A methionine on a helix, with a lysine beside it and a tyrosine on the neighboring loop, marks this site on the YgjP-like metallopeptidase domain-containing protein. The binder is a 64-residue minibinder. All structures here are computed, and every effect on binding is a judgment from how a prediction model rates the interface, with nothing measured.

Target sequence: MISPESFKQLVGEWAKICNVEIKEIHLRKMKNKWASCSSRGRLTFDPAILQQSKDERKKIIVHELLHLKYPNHGKMFRALLNAYTADKEID

Starting binder: SPMLSDAQLQERYDAAADLVERIRAGQVGGLSPAGQRRKIRALKRRMRILLVQAMTKKPGDPNQ

Predicted complex (target, then binder):
Amino acid sequence: MISPESFKQLVGEWAKICNVEIKEIHLRKMKNKWASCSSRGRLTFDPAILQQSKDERKKIIVHELLHLKYPNHGKMFRALLNAYTADKEID
Amino acid sequence: SPMLSDAQLQERYDAAADLVERIRAGQVGGLSPAGQRRKIRALKRRMRILLVQAMTKKPGDPNQ
């Protein structure tokens, strides 16, 4: 389990790695999903993410950051997600 | 060539990936089995280059 502040710092670090600019990071309970993004770099995450494993948090974070550049889940989106999340040495 | 936008990178990558799938499914004529393998290798090489470009380009950079 990590603090909200450490989580937001982690999102910022992943944004640098993914070459994505973010505007705002919010923690707010969500009905049926882990995260959402709005246009212009606003990200919202369900607070339950703070209790997930490091690997699951990484997958969720990278997934939402990539949505800022690639709105659909085409083949390139999946390839980028796999490339970023397969590198466990970053942790 | 000029710097590709994120949308252009995705479009080119997805088109190449789709063509690989069509070749493997036998939906592209005019190639021997060896020709099909060579084409798939070339397409996958292009896909890797596009993926690296997407991962390394910076906002506003014309090239990597």
């Amino acid at each position: 389990m990590i603090s909200p502040e450490s989580f937001k710092q982690l999102v910022g670090e992943w944004a640098k790695i993914c070459n994505v600019e973010i505007k705002e990071i919010h923690l707010r309970k969500m009905k049926n999903k882990w995260a959402s993004c709005s246009s212009r770099g606003r990200l919202t995450f369900d607070p339950a993410i703070l209790q997930q494993s490091k690997d699951e948090r990484k997958k969720i974070i990278v997934h939402e950051l990539l949505h800022l550049k690639y709105p659909n889940h085409g083949k390139m989106f999946r390839a980028l997600l796999n490339a970023y999340t397969a590198d466990k040495e970053i942790d | 060539s000029p710097m590709l936008s994120d949308a252009q990178l995705q479009e080119r990558y997805d088109a190449a990936a789709d063509l690989v799938e069509r070749i493997r499914a036998g939906q592209v004529g005019g190639l021997s089995p060896a020709g099909q393998r060579r084409k798939i290798r070339a397409l996958k090489r292009r896909m890797r280059i596009l993926l690296v470009q997407a991962m390394t380009k910076k906002p506003g950079d014309p090239n990597q």

That methionine is target Met76. At the start, binder Leu9, Gln10 and Tyr13 meet it from the first helix, while binder Asp14 hydrogen bonds to the backbone of target Lys75 and Met76. On the binder's second helix, Leu51, Ala54 and Met55 gather around target Leu80, and the tail runs past target Asn19. Each round modifies the parent, meaning the best design so far, and all changes are in the binder.

The first round changes aspartate 6 to serine and glutamine 10 to proline. Predicted affinity increases, and this becomes the parent. Ser6 stays against target Tyr70 but leaves Lys69. Pro10 gives up glutamine's hydrogen bonds to target Asn72 while still touching Tyr70 and Met76. Binder Leu51 loses Met76, but binder Ala54 now reaches both it and Tyr70, adding a backbone hydrogen bond to the tyrosine. Smaller side chains may let the second helix settle closer, though neither change can be credited alone.

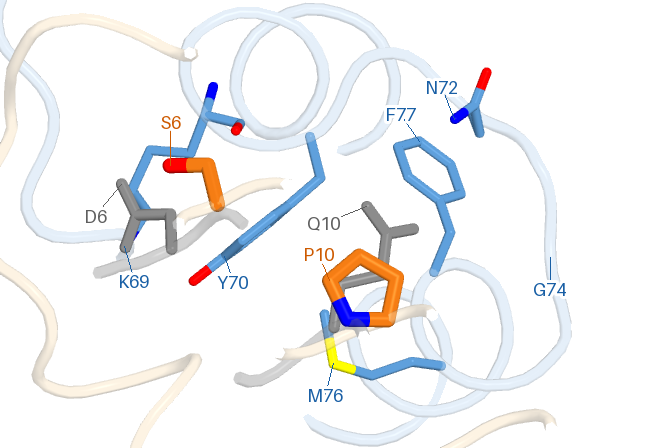
Aspartate 6 to serine and glutamine 10 to proline, with old side chains gray, new ones orange, and target residues including Lys69, Tyr70, Asn72 and Met76 blue. Throughout, dashed lines are the polar contacts of just the one model drawn; the description keeps to bonds found in a majority of the models.

Next come aspartate 14 to tyrosine and alanine 54 to isoleucine. The modelled interface deteriorates sharply, and the binder can no longer be placed reliably. Tyrosine probably cannot reproduce aspartate's bonds to the target backbone, and isoleucine may crowd the space between target Tyr70, Met76 and Leu80. Either could be responsible.

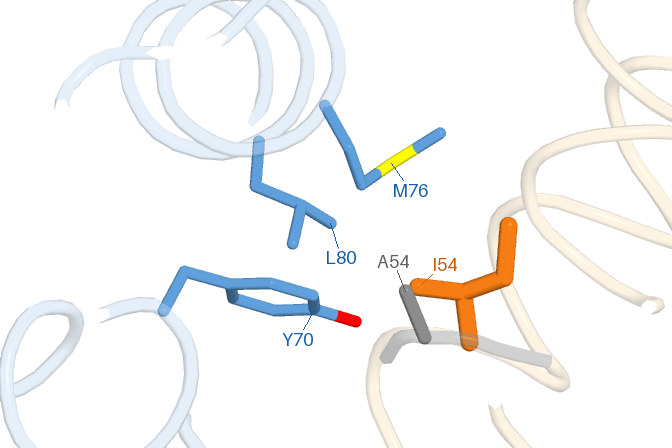
Alanine 54 to isoleucine, with target Tyr70, Met76 and Leu80.

Changing aspartate 14 to proline and lysine 57 to isoleucine is predicted to be very harmful. No dependable binding arrangement emerges. In the parent, binder Lys57 bonds to target Asn19 and Lys69 through its backbone, which isoleucine could in principle also do. Suspicion therefore leans toward proline, which removes the carboxylate and may bend the first helix.

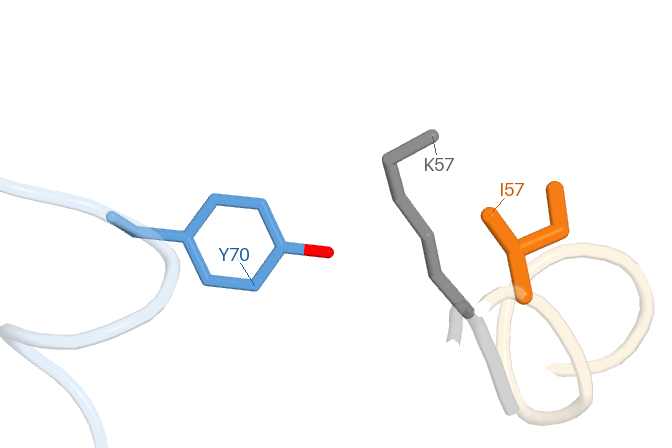
Lysine 57 to isoleucine, laid onto the parent's pose beside target Tyr70.

With proline 10 to isoleucine alone, predicted affinity decreases. Isoleucine touches the same target residues, Tyr70 and Met76, yet binder Lys57 and Pro59 lose their contacts with target Asn19. Perhaps proline's compact ring, easily accommodated near the start of a helix, seats the whole binder better. Pro10 stays.

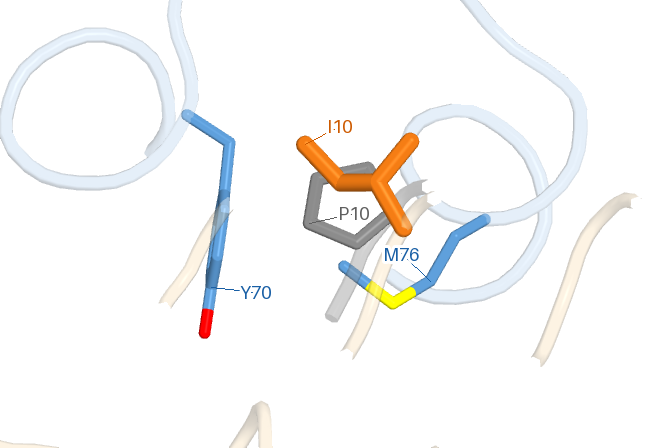
Proline 10 to isoleucine, with target Tyr70 and Met76.

Methionine 55 to leucine gives a design that is far inferior by the score. Leucine still meets target Leu80, Ala83 and Tyr84, but binder Ala54 loses target Tyr70, and binder Thr56 loses its backbone bond to target Asn19. The likely issue is shape: a branched side chain may hold the helix end differently from slender, flexible methionine.

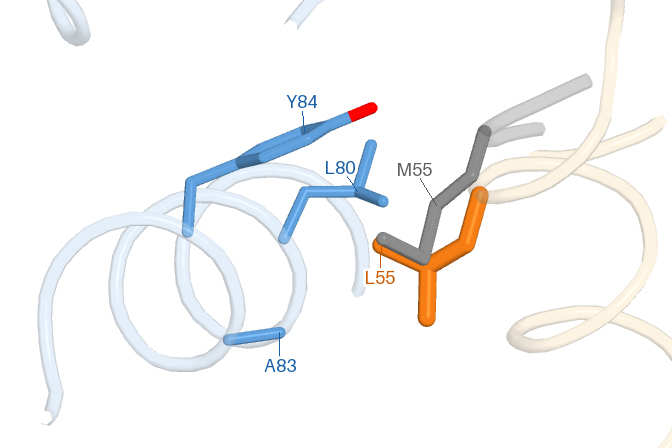
Methionine 55 to leucine, with target Leu80, Ala83 and Tyr84.

The next round pairs leucine 9 to arginine with aspartate 18 to asparagine, and predicted affinity decreases greatly. Arg9 still touches target Met76 but brings a charge to a nonpolar contact. Asn18 offers target Lys75 a hydrogen bond in place of a salt bridge. Binder Ala54 also loses target Tyr70 and Met76, and a new backbone bond from binder Met55 to target Asn19 apparently cannot compensate.

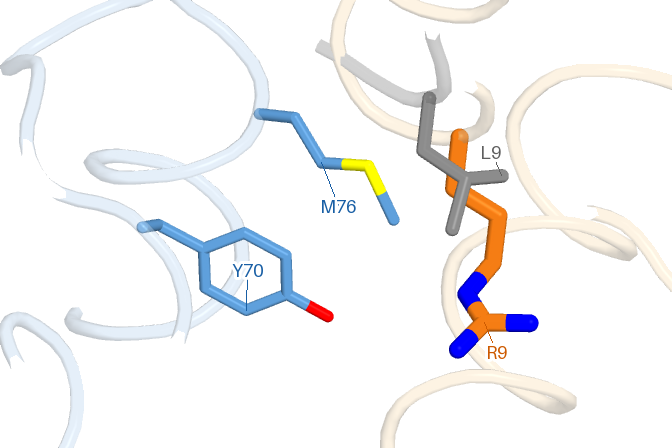
Leucine 9 to arginine, with target Tyr70 and Met76.

When aspartate 14 to proline is combined with leucine 51 to alanine, the modelled interface deteriorates severely. The binder's position becomes uncertain. Besides removing Asp14's bonding group, this pair shortens a side chain that covers target Ala79 and Leu80, so both helices plausibly lose their footing.

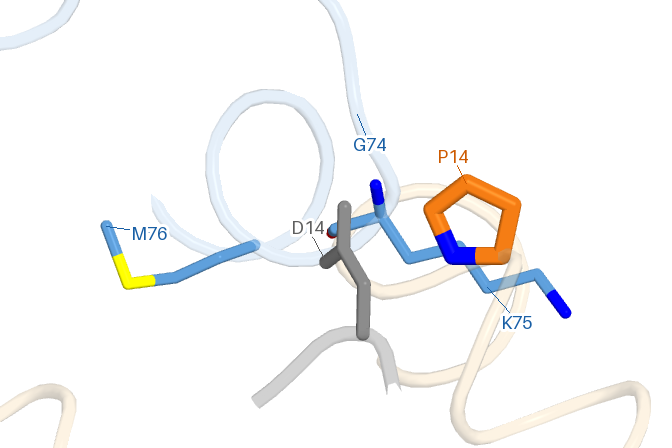
Aspartate 14 to proline, overlaid on the parent's pose with target Gly74, Lys75 and Met76.

Glutamate 21 to aspartate is predicted to be harmless but no real help. The binder's glutamate only grazes target Lys75 in the parent, whereas aspartate forms a salt bridge, and binder Pro59 loses target Asn19. Another bridge may add little when binder Asp18 already pairs with that lysine. The parent is kept.

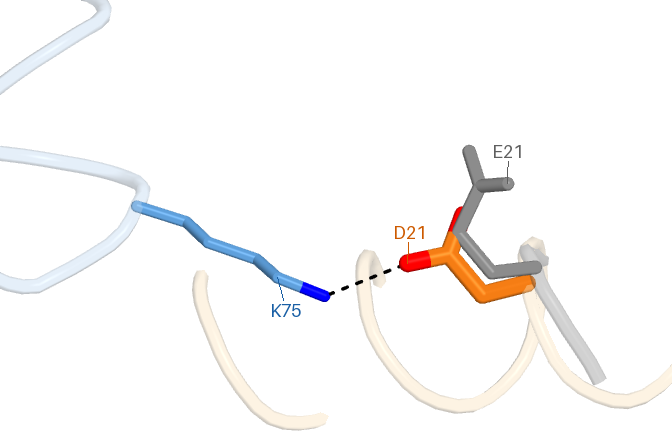
Binder glutamate 21 to aspartate, with target Lys75.

After proline 62 to phenylalanine, predicted affinity is essentially unchanged. Neither residue holds a lasting contact with the target, so the aromatic ring seems to find nothing to bury against. Binder Pro59 trades target Asn19 for Lys69, and the change is not carried forward.

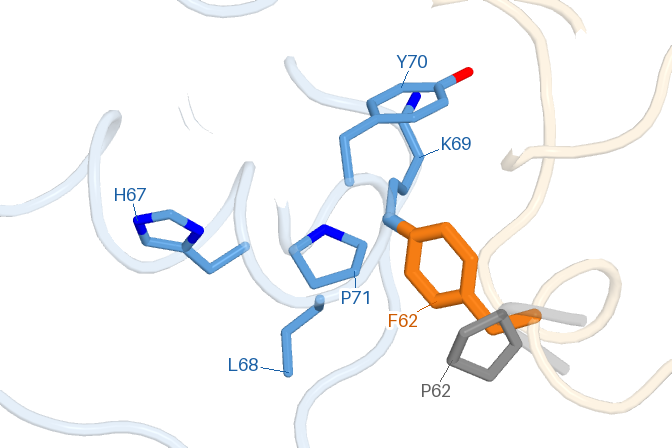
Proline 62 to phenylalanine, with the target stretch from His67 to Pro71.

Threonine 56 to glutamine and glycine 60 to glutamate come together, and the modelled interface improves, making this the parent. Gln56 keeps threonine's backbone bond to target Asn19, while position 60 still has no stable partner. The differences lie nearby: binder Met55 gains a backbone bond to target Lys69, binder Pro59 also reaches that lysine, and binder Lys57 and Pro59 release Asn19. The pair may alter the tail's preferred shape, but their contributions cannot be separated.

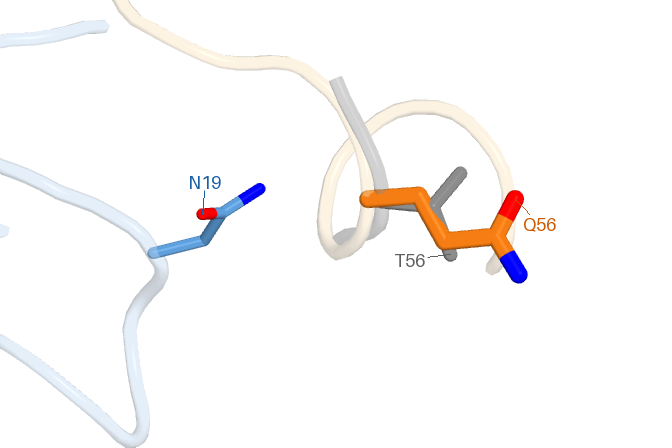
Threonine 56 to glutamine, with target Asn19.

Leucine 51 to proline is predicted to be highly harmful, leaving no trustworthy placement for the binder. Proline lacks leucine's reach toward target Ala79 and Leu80, and it cannot donate the backbone hydrogen bond a helix needs. Both packing and helix shape probably suffer.

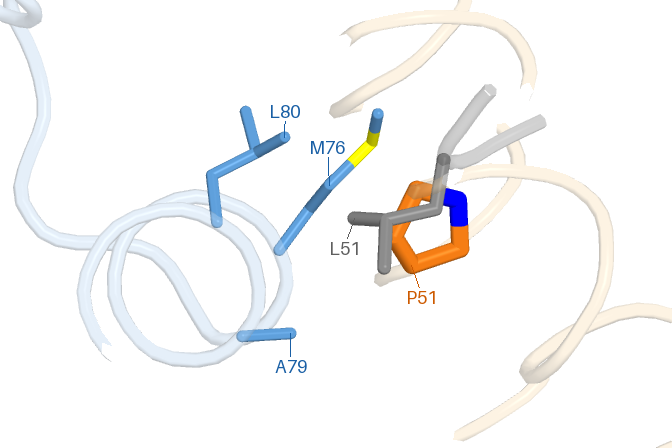
Leucine 51 to proline, with target Met76, Ala79 and Leu80.

Glutamine 8 to glutamate comes out about level by the score. This first-helix position makes no consistent target contact with either side chain, which probably explains why the added charge matters so little. Gln8 remains.

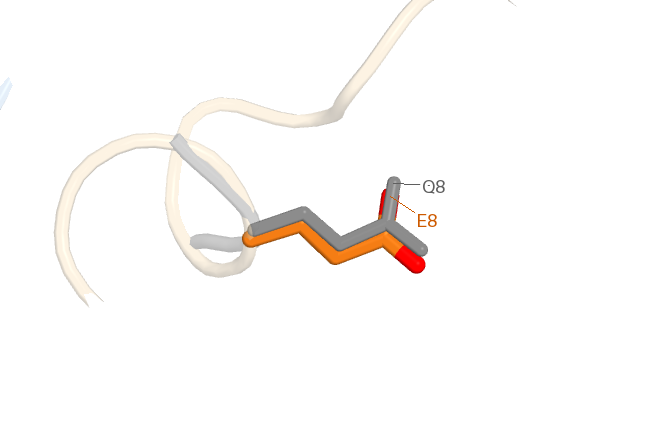
Glutamine 8 to glutamate, with no target residue close enough to draw.

With leucine 9 to glutamate and lysine 57 to arginine, predicted affinity decreases steeply. Arg57 preserves the backbone bond to target Lys69. Glu9 still touches target Met76 but replaces leucine's packing against Tyr70 with a hydrogen bond, and binder Ala54 loses its own bond to that tyrosine. Both charges tried at position 9 accompany large losses, suggesting a need for a nonpolar residue, though neither is tested alone.

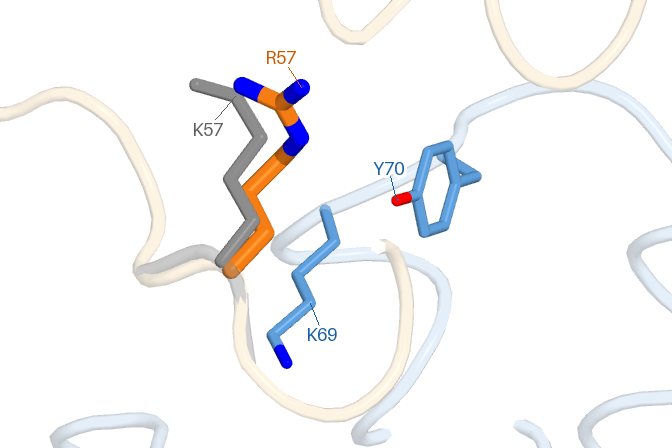
Lysine 57 to arginine, with target Lys69 and Tyr70.

Serine 6 to aspartate plus lysine 39 to arginine is inferior by the score. Position 39, on the second helix, has no regular target partner either way. Asp6 only brushes target Lys69 and Tyr70, where serine rests against the tyrosine. Binder Leu9 loses its Tyr70 contact and binder Ala54 its Tyr70 bond, while binder Met55 shifts from target Lys69 toward Ala83 and Tyr84. Together with the first round, this hints that small, neutral serine fits better here.

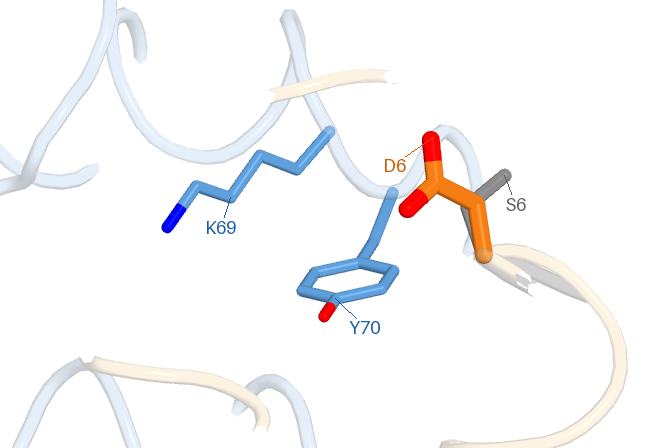
Serine 6 to aspartate, with target Lys69 and Tyr70.

Proline 59 to asparagine is predicted to be helpful and is carried forward. Proline in this tail position touches target Val20 and Lys69. Asparagine keeps both, adds target Glu21 and Leu68, and hydrogen bonds to the backbone of that glutamate. As a lone change it earns the credit, plausibly because its amide can pair with an exposed loop backbone as proline's ring cannot.

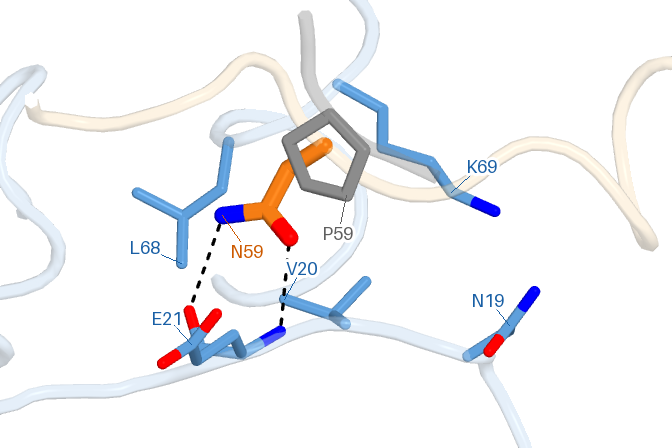
Proline 59 to asparagine, with target Asn19, Val20, Glu21, Leu68 and Lys69.

Serine 5 to threonine leaves predicted affinity about the same. The position lies in the loop before the first helix, and neither residue engages the target steadily, so the extra methyl group appears to have no job. The parent keeps Ser5.

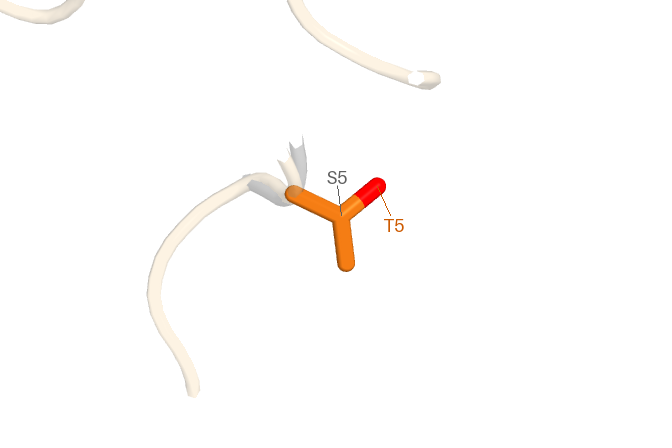
Serine 5 to threonine, with no target residue near enough to show.

The best design overall is far superior to the start by the score, and its interface is predicted with confidence. It carries aspartate 6 to serine, glutamine 10 to proline, threonine 56 to glutamine, proline 59 to asparagine and glycine 60 to glutamate.

Final binder: SPMLSSAQLPERYDAAADLVERIRAGQVGGLSPAGQRRKIRALKRRMRILLVQAMQKKNEDPNQ

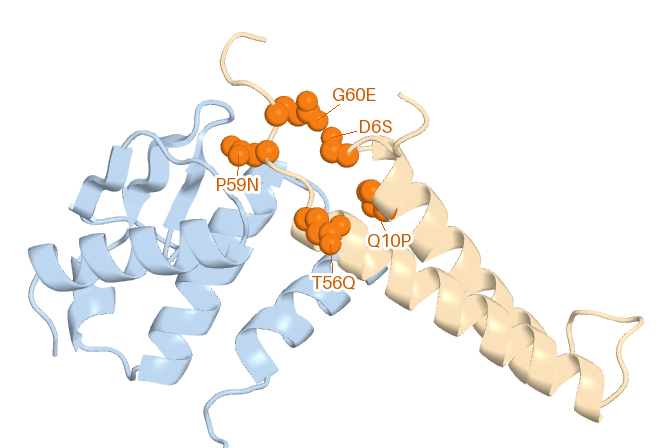
The final complex, with the target pale blue, the binder pale orange, and side chains that differ from the start as orange spheres.

For this target, the predictions favor a close nonpolar fit over its Tyr70, Met76, Ala79 and Leu80. The binder's first helix supplies Leu9, compact Pro10 and aromatic Tyr13, preceded by small Ser6. The second supplies Leu51, small Ala54 and unbranched Met55. Beside this patch, binder Asp14 bonds to the backbone at the start of the target helix, while acidic binder residues 18 and 21 pair with target Lys75. Every replacement of Asp14 fares badly, although always alongside another change.

The predictions also favor backbone bonds from binder residues 54 to 57 to target Asn19, Lys69 and Tyr70, with asparagine at binder position 59 reaching the backbone of target Glu21. In the binder, they argue against proline at 51, leucine at 55 and isoleucine at 10 and, less certainly, against charge at 9, aspartate at 6 and bulk at 54. The changes tried at binder positions 5, 8 and 62, which lack stable target contacts, offer no predicted gain.